# Side-chain replacements in a minibinder against an SMI1/KNR4 family protein

A tyrosine set among acidic residues in a loop was the most distinctive feature of the binding site on the target, an SMI1/KNR4 family protein from Bacillales. Every structure and binding outcome described here was computed, and none was measured.

The target sequence, possibly a single domain of the protein: MVSIESSNKKATSAAIEDFEQRYNLKLAEDYKKFLLDFNGGYADPNVFKISEEQGESVLNTLYGLGIDDEYDELESVYESLDGIIPSDFISIADDSGGNQICLGVDDDYFGKVFVWIHDMEIEEDMDNMFLLADDFKLFLDNLYVE

The starting design, a 73-residue minibinder: MTAEEEILETLRRLAAAAREGDPGAIEILETMIRDSPSAVRNIEAHQRGELSEIDEIFLIRIVYNAVKEMERR

Backbone model:
Amino acid sequence: MVSIESSNKKATSAAIEDFEQRYNLKLAEDYKKFLLDFNGGYADPNVFKISEEQGESVLNTLYGLGIDDEYDELESVYESLDGIIPSDFISIADDSGGNQICLGVDDDYFGKVFVWIHDMEIEEDMDNMFLLADDFKLFLDNLYVE
Amino acid sequence: MTAEEEILETLRRLAAAAREGDPGAIEILETMIRDSPSAVRNIEAHQRGELSEIDEIFLIRIVYNAVKEMERR
């Protein structure tokens, strides 16, 4: 069972709806529940597997909506990565190496969780995207200890 | 000075301290390099003024994460 350590003020339904409307996107319900309950933070355990070839990584920060630290704030990160990660996704966390944990927000990938590897050479947009879980709750449930 | 410039200034100070043998700075830089394979090349490219805007975004994030992790201890 994963625990989330967060000192952030919980997000409100109104703030989440405002974010969705401002950027014309939908967030999966399990991820919205996380924002309402914790609004970012740190997971324990925190290790996830990317693939047999890429190995494993360590989840760092889950981003929060409307918090003071702009590098951990969901909207600030969304805007900084606009045009950099595929538009089907938003980034919701990072790993220790600066890779981005992405949540699908369009019909094709809705609610799915990927890692985007920032320093991998690619030929096509999804070459550096690796599926971690079919939904956010499962992604958290699959975290393990080193 | 912008938040980005402050973070990059922090990187410069960590690198200088590590060259002088500061064990804390060495540990922070070694962790960054272990966790991000491209970090050495990107630090060097930044020092030469040759780092792309995209690579700079992620270098800044890696430094921010390392400093914040140290402060949480």
């Amino acid at each position: 069972m994963v625990s989330i350590e967060s000192s952030n003020k919980k997000a409100t339904s109104a703030a989440i709806e405002d974010f969705e409307q401002r950027y014309n996107l939908k967030l999966a319900e399990d991820y919205k529940k996380f924002l309402l309950d914790f609004n970012g933070g740190y997971a324990d355990p925190n290790v996830f597997k990317i693939s047999e070839e890429q190995g494993e990584s360590v989840l760092n920060t889950l981003y929060g909506l409307g918090i003071d630290d702009e590098y951990d704030e969901l909207e600030s990160v969304y805007e900084s990565l606009d045009g950099i990660i595929p538009s089907d996704f938003i980034s919701i966390a990072d790993d220790s190496g600066g890779n981005q944990i992405c949540l699908g927000v369009d019909d094709d990938y809705f609610g799915k969780v990927f890692v985007w590897i920032h320093d991998m050479e690619i030929e096509e947009d999804m070459d550096n995207m690796f599926l971690l879980a079919d939904d956010f709750k499962l992604f958290l449930d699959n975290l393990y200890v080193e | 000075m912008t938040a980005e410039e402050e973070i990059l200034e922090t990187l410069r100070r960590l690198a200088a301290a590590a060259r002088e043998g500061d064990p804390g700075a060495i540990e922070i830089l070694e962790t960054m390099i272990r966790d991000s394979p491209s970090a050495v090349r990107n630090i060097e490219a930044h020092q030469r003024g040759e780092l792309s805007e995209i690579d700079e975004i992620f270098l800044i994030r890696i430094v921010y994460n390392a400093v914040k992790e140290m402060e949480r201890r």

That tyrosine, the target's Tyr71, lay against the binder's Ile7, Ile60 and Tyr64. Binder helix 4 supplied most of the interface, also reaching the target's Asp94 and a patch that included Leu81 and Trp116. Each mutant made one replacement in the running best, initially the starting design, and was compared with it.

## Arginine 61 to glutamate

Replacing arginine 61 in binder helix 4 with glutamate greatly reduced predicted binding. The arginine had formed a salt bridge with the target's Asp94, rested against Tyr63, and hydrogen-bonded to both Tyr63 and the backbone of Tyr71. The mutant could not be placed reliably on the target, so its contacts were unknown, but repulsion between glutamate and Asp94 was a plausible cause.

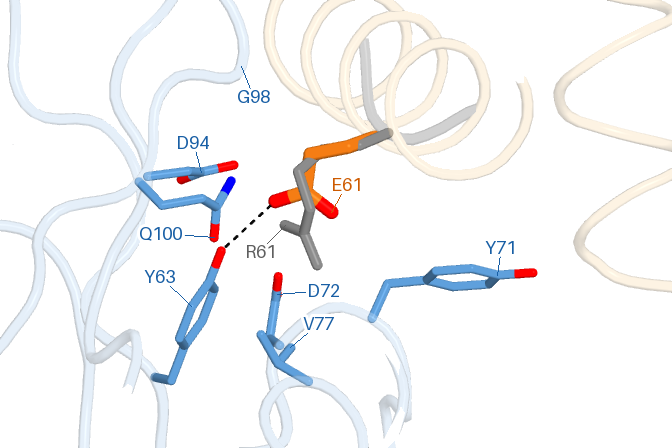
Arginine 61 (gray) to glutamate (orange), with target residues in blue, including Tyr63, Tyr71 and Asp94. Dashes in these pictures mark polar contacts in a single prediction; the discussion ignores those that don't recur across predictions.

## Lysine 68 to leucine

The modelled interaction got weaker when lysine 68, further along binder helix 4, became leucine. Lysine had made salt bridges with the target's Asp69 and Asp72, whereas leucine only grazed Tyr42 and Asp72. The acidic loop probably favored a positive partner over a hydrocarbon, and lysine stayed.

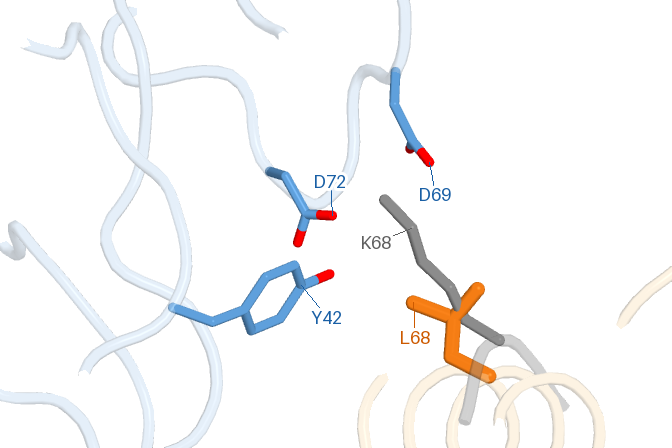
Lysine 68 to leucine, with the target's Tyr42, Asp69 and Asp72.

## Arginine 72 to leucine

Changing arginine 72 to leucine, near the binder's C-terminus, left predicted binding about the same. Arginine had leaned on the target's Tyr42, while leucine found no lasting partner. Elsewhere, binder Lys68 gained a hydrogen bond to Tyr42, binder Glu4 no longer sat near the like charge of target Glu70, and binder Ser38 lost its backbone hydrogen bond to target Asp119. These shifts may have balanced out, and the replacement was not kept.

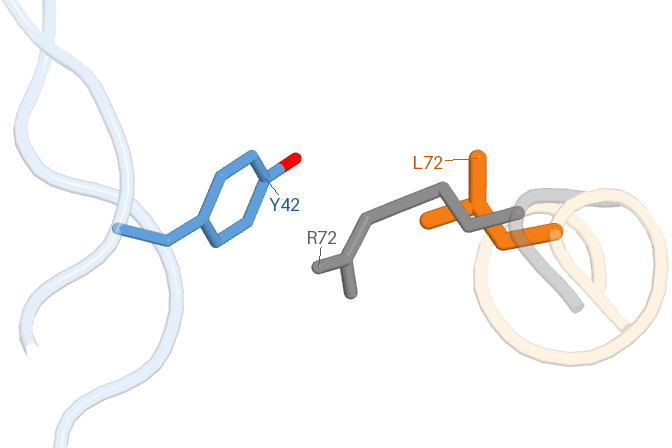
Arginine 72 to leucine, with the target's Tyr42.

## Glutamate 69 to aspartate

Shortening glutamate 69 to aspartate in binder helix 4 improved predicted binding, and this mutant became the running best. Glutamate had made no persistent target contact, and aspartate only brushed the target's Asn60.

More happened next door, where binder Lys68 gained hydrogen bonds to the target's Tyr42 and Thr61 while giving up its salt bridge with the target's Asp69. Binder Arg61 stopped packing against target Asp94 but kept their salt bridge. The shorter acid may have helped indirectly, by letting the lysine settle differently.

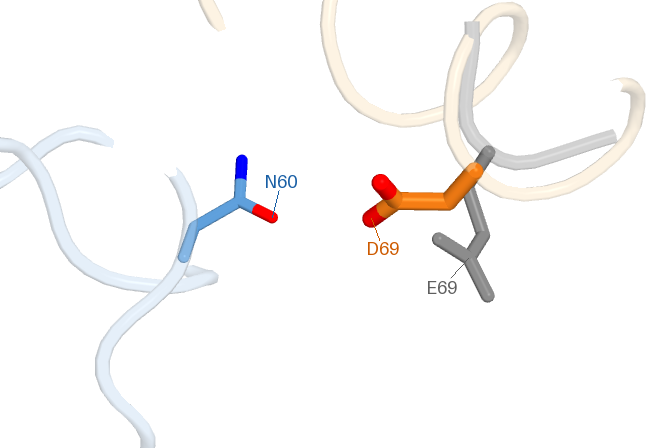
Glutamate 69 to aspartate, with the target's Asn60.

## Valine 63 to leucine

With valine 63 in binder helix 4 changed to leucine, predicted binding was reduced, so valine remained. Neither side chain touched the target consistently, and the contacts did not explain the result. The larger leucine might have disturbed the binder's own packing.

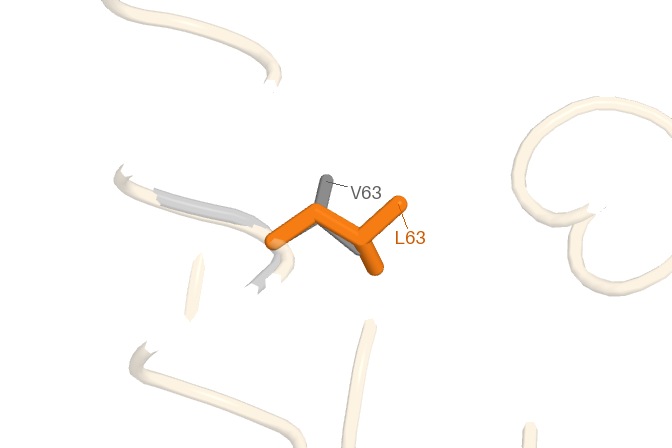
Valine 63 to leucine, with no target residue near enough to draw.

## Arginine 61 to methionine

Methionine in place of the binder's arginine 61 made the modelled interaction much weaker. It only skimmed the target's Val77, Leu81 and Gln100, retaining none of arginine's bonds to Tyr63, Tyr71 or Asp94. A long, flexible side chain was apparently insufficient without hydrogen-bond donors or a positive charge.

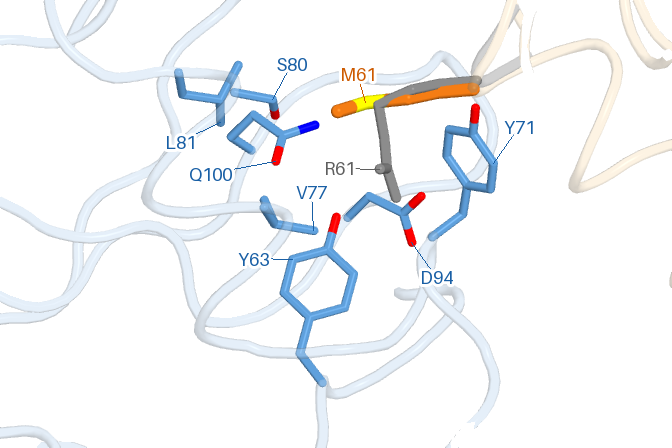
Arginine 61 to methionine, with target residues including Tyr63, Val77, Leu81, Asp94 and Gln100.

## Alanine 15 to leucine

The modelled interaction got stronger when alanine 15 in binder helix 1 became leucine, and the replacement joined Asp69 in the running best. Neither residue made a sustained target contact, although binder Arg61 regained its packing against target Asp94. Leucine may have filled space within the binder and steadied its helices, but the interface contacts could not establish that.

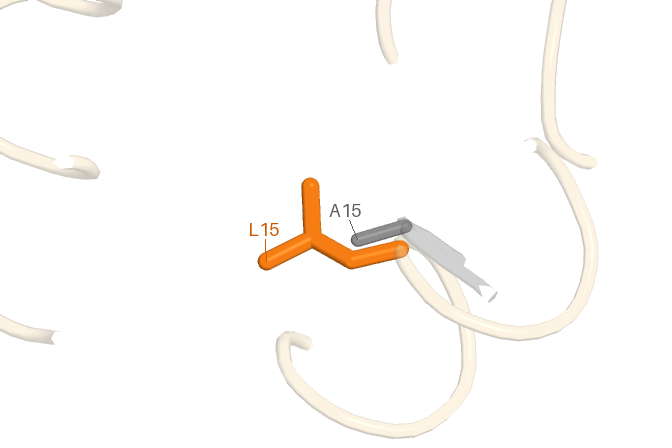
Alanine 15 to leucine, with no target residue close enough to show.

## Isoleucine 60 to phenylalanine

Exchanging isoleucine 60 for phenylalanine in binder helix 4 sharply reduced predicted binding. Both side chains lay against the target's Tyr71, so the contacts alone did not account for the drop. The larger, rigid ring perhaps fitted poorly where binder Ile7 and Tyr64 also met the tyrosine. Isoleucine was retained.

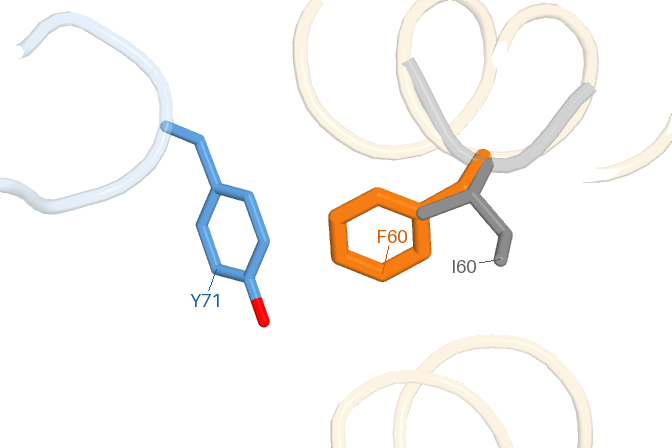
Isoleucine 60 to phenylalanine, with the target's Tyr71.

## Glutamate 4 to aspartate

Predicted binding improved on changing glutamate 4 to aspartate in binder helix 1. In the running best, glutamate had made only glancing contact with the target's Tyr71. Aspartate hydrogen-bonded to it through both backbone and side chain, and binder Ala3 now rested against it too.

The shorter side chain probably let the start of the helix fit more closely, outweighing its nearness to the negative charge of target Glu70. Asp4 was carried forward with Leu15 and Asp69.

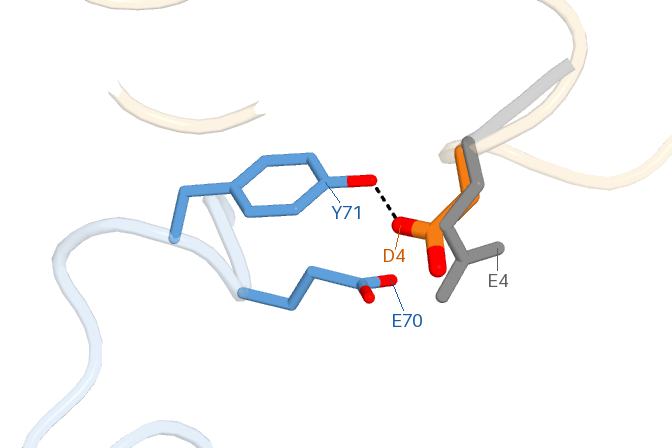
Glutamate 4 to aspartate, with the target's Glu70 and Tyr71.

## Proline 37 to histidine

Replacing proline 37 with histidine, in the loop between binder helices 2 and 3, greatly reduced predicted binding. Proline had lightly touched the target's Asp119, and the mutant gave no dependable bound structure to inspect. Histidine's bulky ring may have been hard to accommodate in this turn.

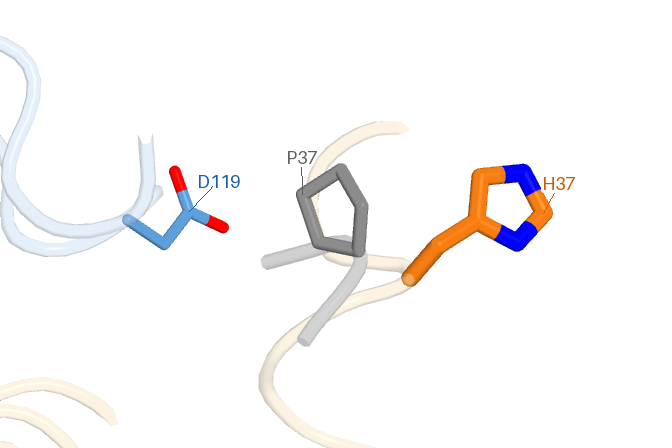
Proline 37 to histidine, with the target's Asp119.

## Isoleucine 54 to serine

Predicted binding was essentially unchanged when isoleucine 54, early in binder helix 4, became serine. Isoleucine had nestled against the target's Ile84, which the small, polar serine scarcely reached. However, binder Phe58 picked up contact with Ile84, and binder Arg61 with target Gly98, possibly compensating. The running best kept isoleucine.

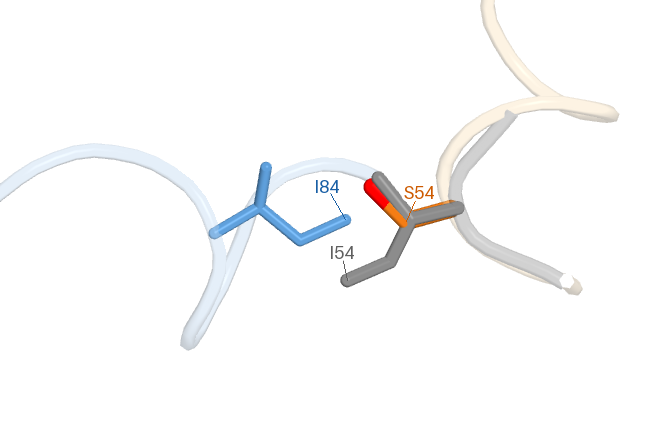
Isoleucine 54 to serine, with the target's Ile84.

## Phenylalanine 58 to asparagine

Changing phenylalanine 58 to asparagine in binder helix 4 made the modelled interaction far weaker. The ring had sat against the target's Leu81, Gln100, Trp116 and His118. Asparagine made only marginal contact with Gly98, Gln100, Trp116 and His118, and binder Ser36 lost its packing against target Gly97. A small amide presumably could not cover this largely hydrophobic and aromatic patch.

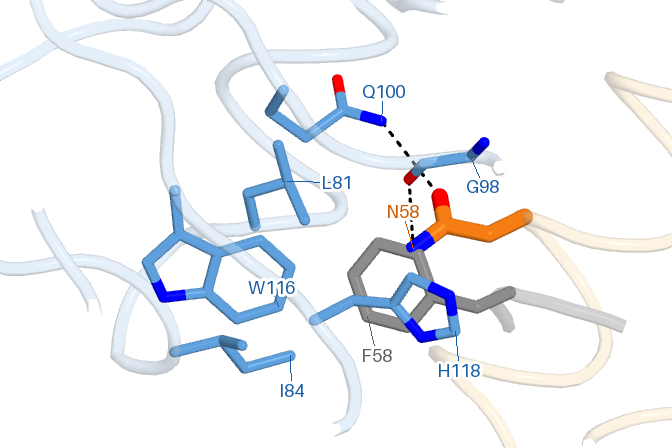
Phenylalanine 58 to asparagine, with target residues including Leu81, Gln100, Trp116 and His118.

## Phenylalanine 58 to leucine

When the binder's phenylalanine 58 became leucine, predicted binding was again greatly reduced. Leucine still met the target's Trp116 and His118 but no longer packed against Leu81 or Gln100. A new hydrogen bond from binder Ser36 to the backbone of target Gly97 did not make up the difference. Together with asparagine, this suggested that the patch needed the ring's size and shape as well as its hydrophobicity.

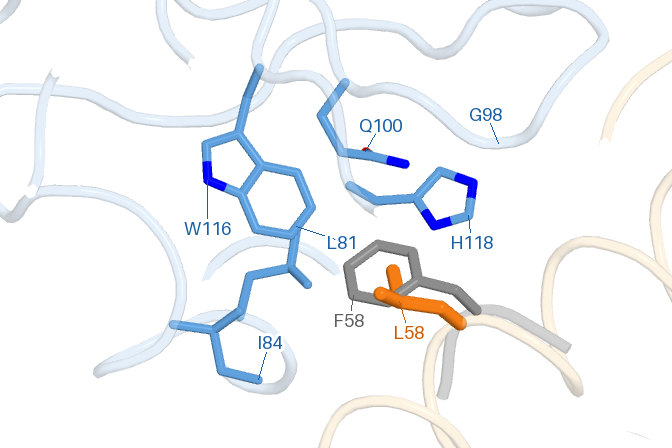
Phenylalanine 58 to leucine, with target residues including Leu81, Gln100, Trp116 and His118.

## Isoleucine 62 to valine

Trimming isoleucine 62 to valine in binder helix 4 weakened the modelled interaction. Isoleucine had pressed against the target's Gly97, while valine only just reached Gly97 and Gly98. Because glycine has no side chain, the binder had to span the distance to the backbone, and valine was probably too short. Isoleucine stayed.

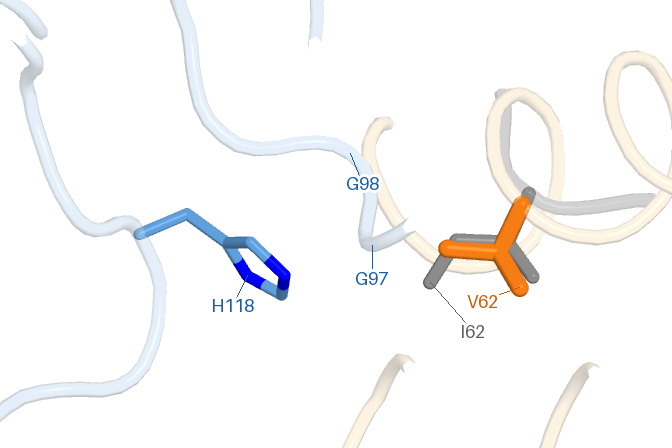
Isoleucine 62 to valine, with the target's Gly97, Gly98 and His118.

## Asparagine 65 to isoleucine

Replacing asparagine 65 with isoleucine in binder helix 4 made no appreciable difference to predicted binding. Hydrogen bonds to the target's Asn60 and Asp94 gave way to packing against Asp94. Binder Arg61 gained contact with target Gly98, but binder Ile62 lost its packing against Gly97, and binder Lys68 its hydrogen bonds to Tyr42 and Thr61.

The contacts did not readily explain this tolerance, although hydrogen bonds can contribute little when water offers an alternative partner. The replacement was not carried forward.

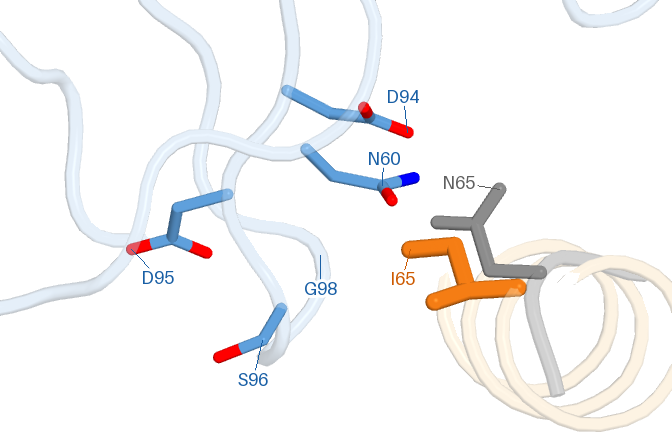
Asparagine 65 to isoleucine, with target residues including Asn60, Asp94 and Gly98.

## Proline 37 to glycine

With glycine replacing proline 37 in the binder's loop, the modelled interaction held roughly steady. The faint contact with target Asp119 disappeared, as did the packing of binder Ser36 against target Gly97, while binder Arg61 gained contact with target Gly98. Since flexible glycine was tolerated, histidine's effect more likely came from its side chain than from lost rigidity. Proline remained in the running best.

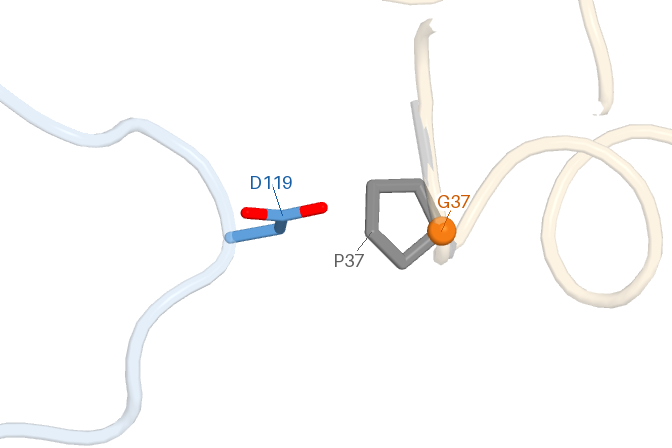
Proline 37 to glycine, with the target's Asp119.

## Arginine 61 to glutamine

Changing the binder's arginine 61 to glutamine reduced predicted binding. Glutamine hydrogen-bonded to the target's Tyr63, Asp94 and Gln100, but lacked arginine's salt bridge, its packing against Tyr63 and its bond to the Tyr71 backbone. The loss was milder than with glutamate or methionine, suggesting that a neutral hydrogen-bond donor could do part of arginine's job.

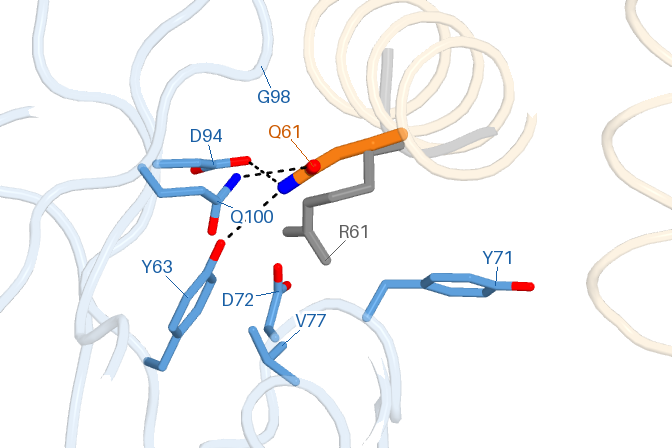
Arginine 61 to glutamine, with target residues including Tyr63, Tyr71, Asp94 and Gln100.

## Arginine 61 to proline

The modelled interaction got much weaker when the binder's arginine 61 became proline, and no trustworthy bound arrangement emerged. Proline's side chain could offer none of arginine's bonds to the target's Tyr63, Tyr71 and Asp94. Lacking a backbone amide hydrogen, it may also have distorted helix 4. Arginine was kept.

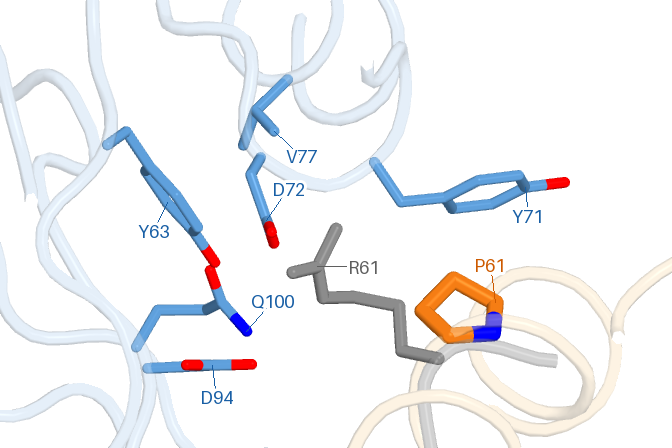
Arginine 61 to proline, with target residues including Tyr63, Tyr71 and Asp94.

## The final design

The best design overall combined glutamate 4 to aspartate, alanine 15 to leucine and glutamate 69 to aspartate. Its predicted binding was greatly improved over the start, and its interface was modelled with confidence.

Its sequence: MTADEEILETLRRLLAAAREGDPGAIEILETMIRDSPSAVRNIEAHQRGELSEIDEIFLIRIVYNAVKDMERR

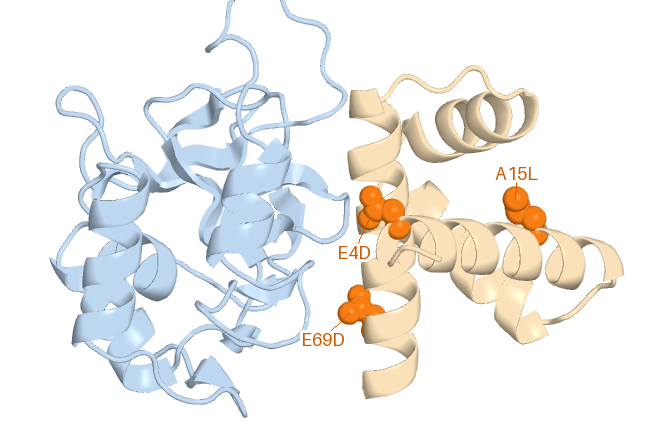
The final complex, with the target pale blue, the binder pale orange and the side chains that differ from the start as orange spheres.

## What this target wanted from a binder

The predictions favored a helix anchored by arginine at binder position 61, bonding to the target's Asp94, Tyr63 and Tyr71 backbone, and by phenylalanine at 58, spanning the patch around Leu81 and Trp116. Beside target Tyr71, they preferred isoleucine to an aromatic ring at binder position 60, and aspartate to glutamate at 4. They also favored isoleucine's reach at 62, opposite target Gly97, and a positive lysine at 68, facing the acidic loop.

Among binder positions with little or no target contact, the models preferred leucine at 15, valine at 63 and aspartate at 69. Positions 54, 65 and 72 each tolerated the one replacement tried, and 37 tolerated glycine. The predictions argued most strongly against an acid, a nonpolar side chain or proline at 61, a smaller non-aromatic residue at 58, phenylalanine at 60 and histidine at 37.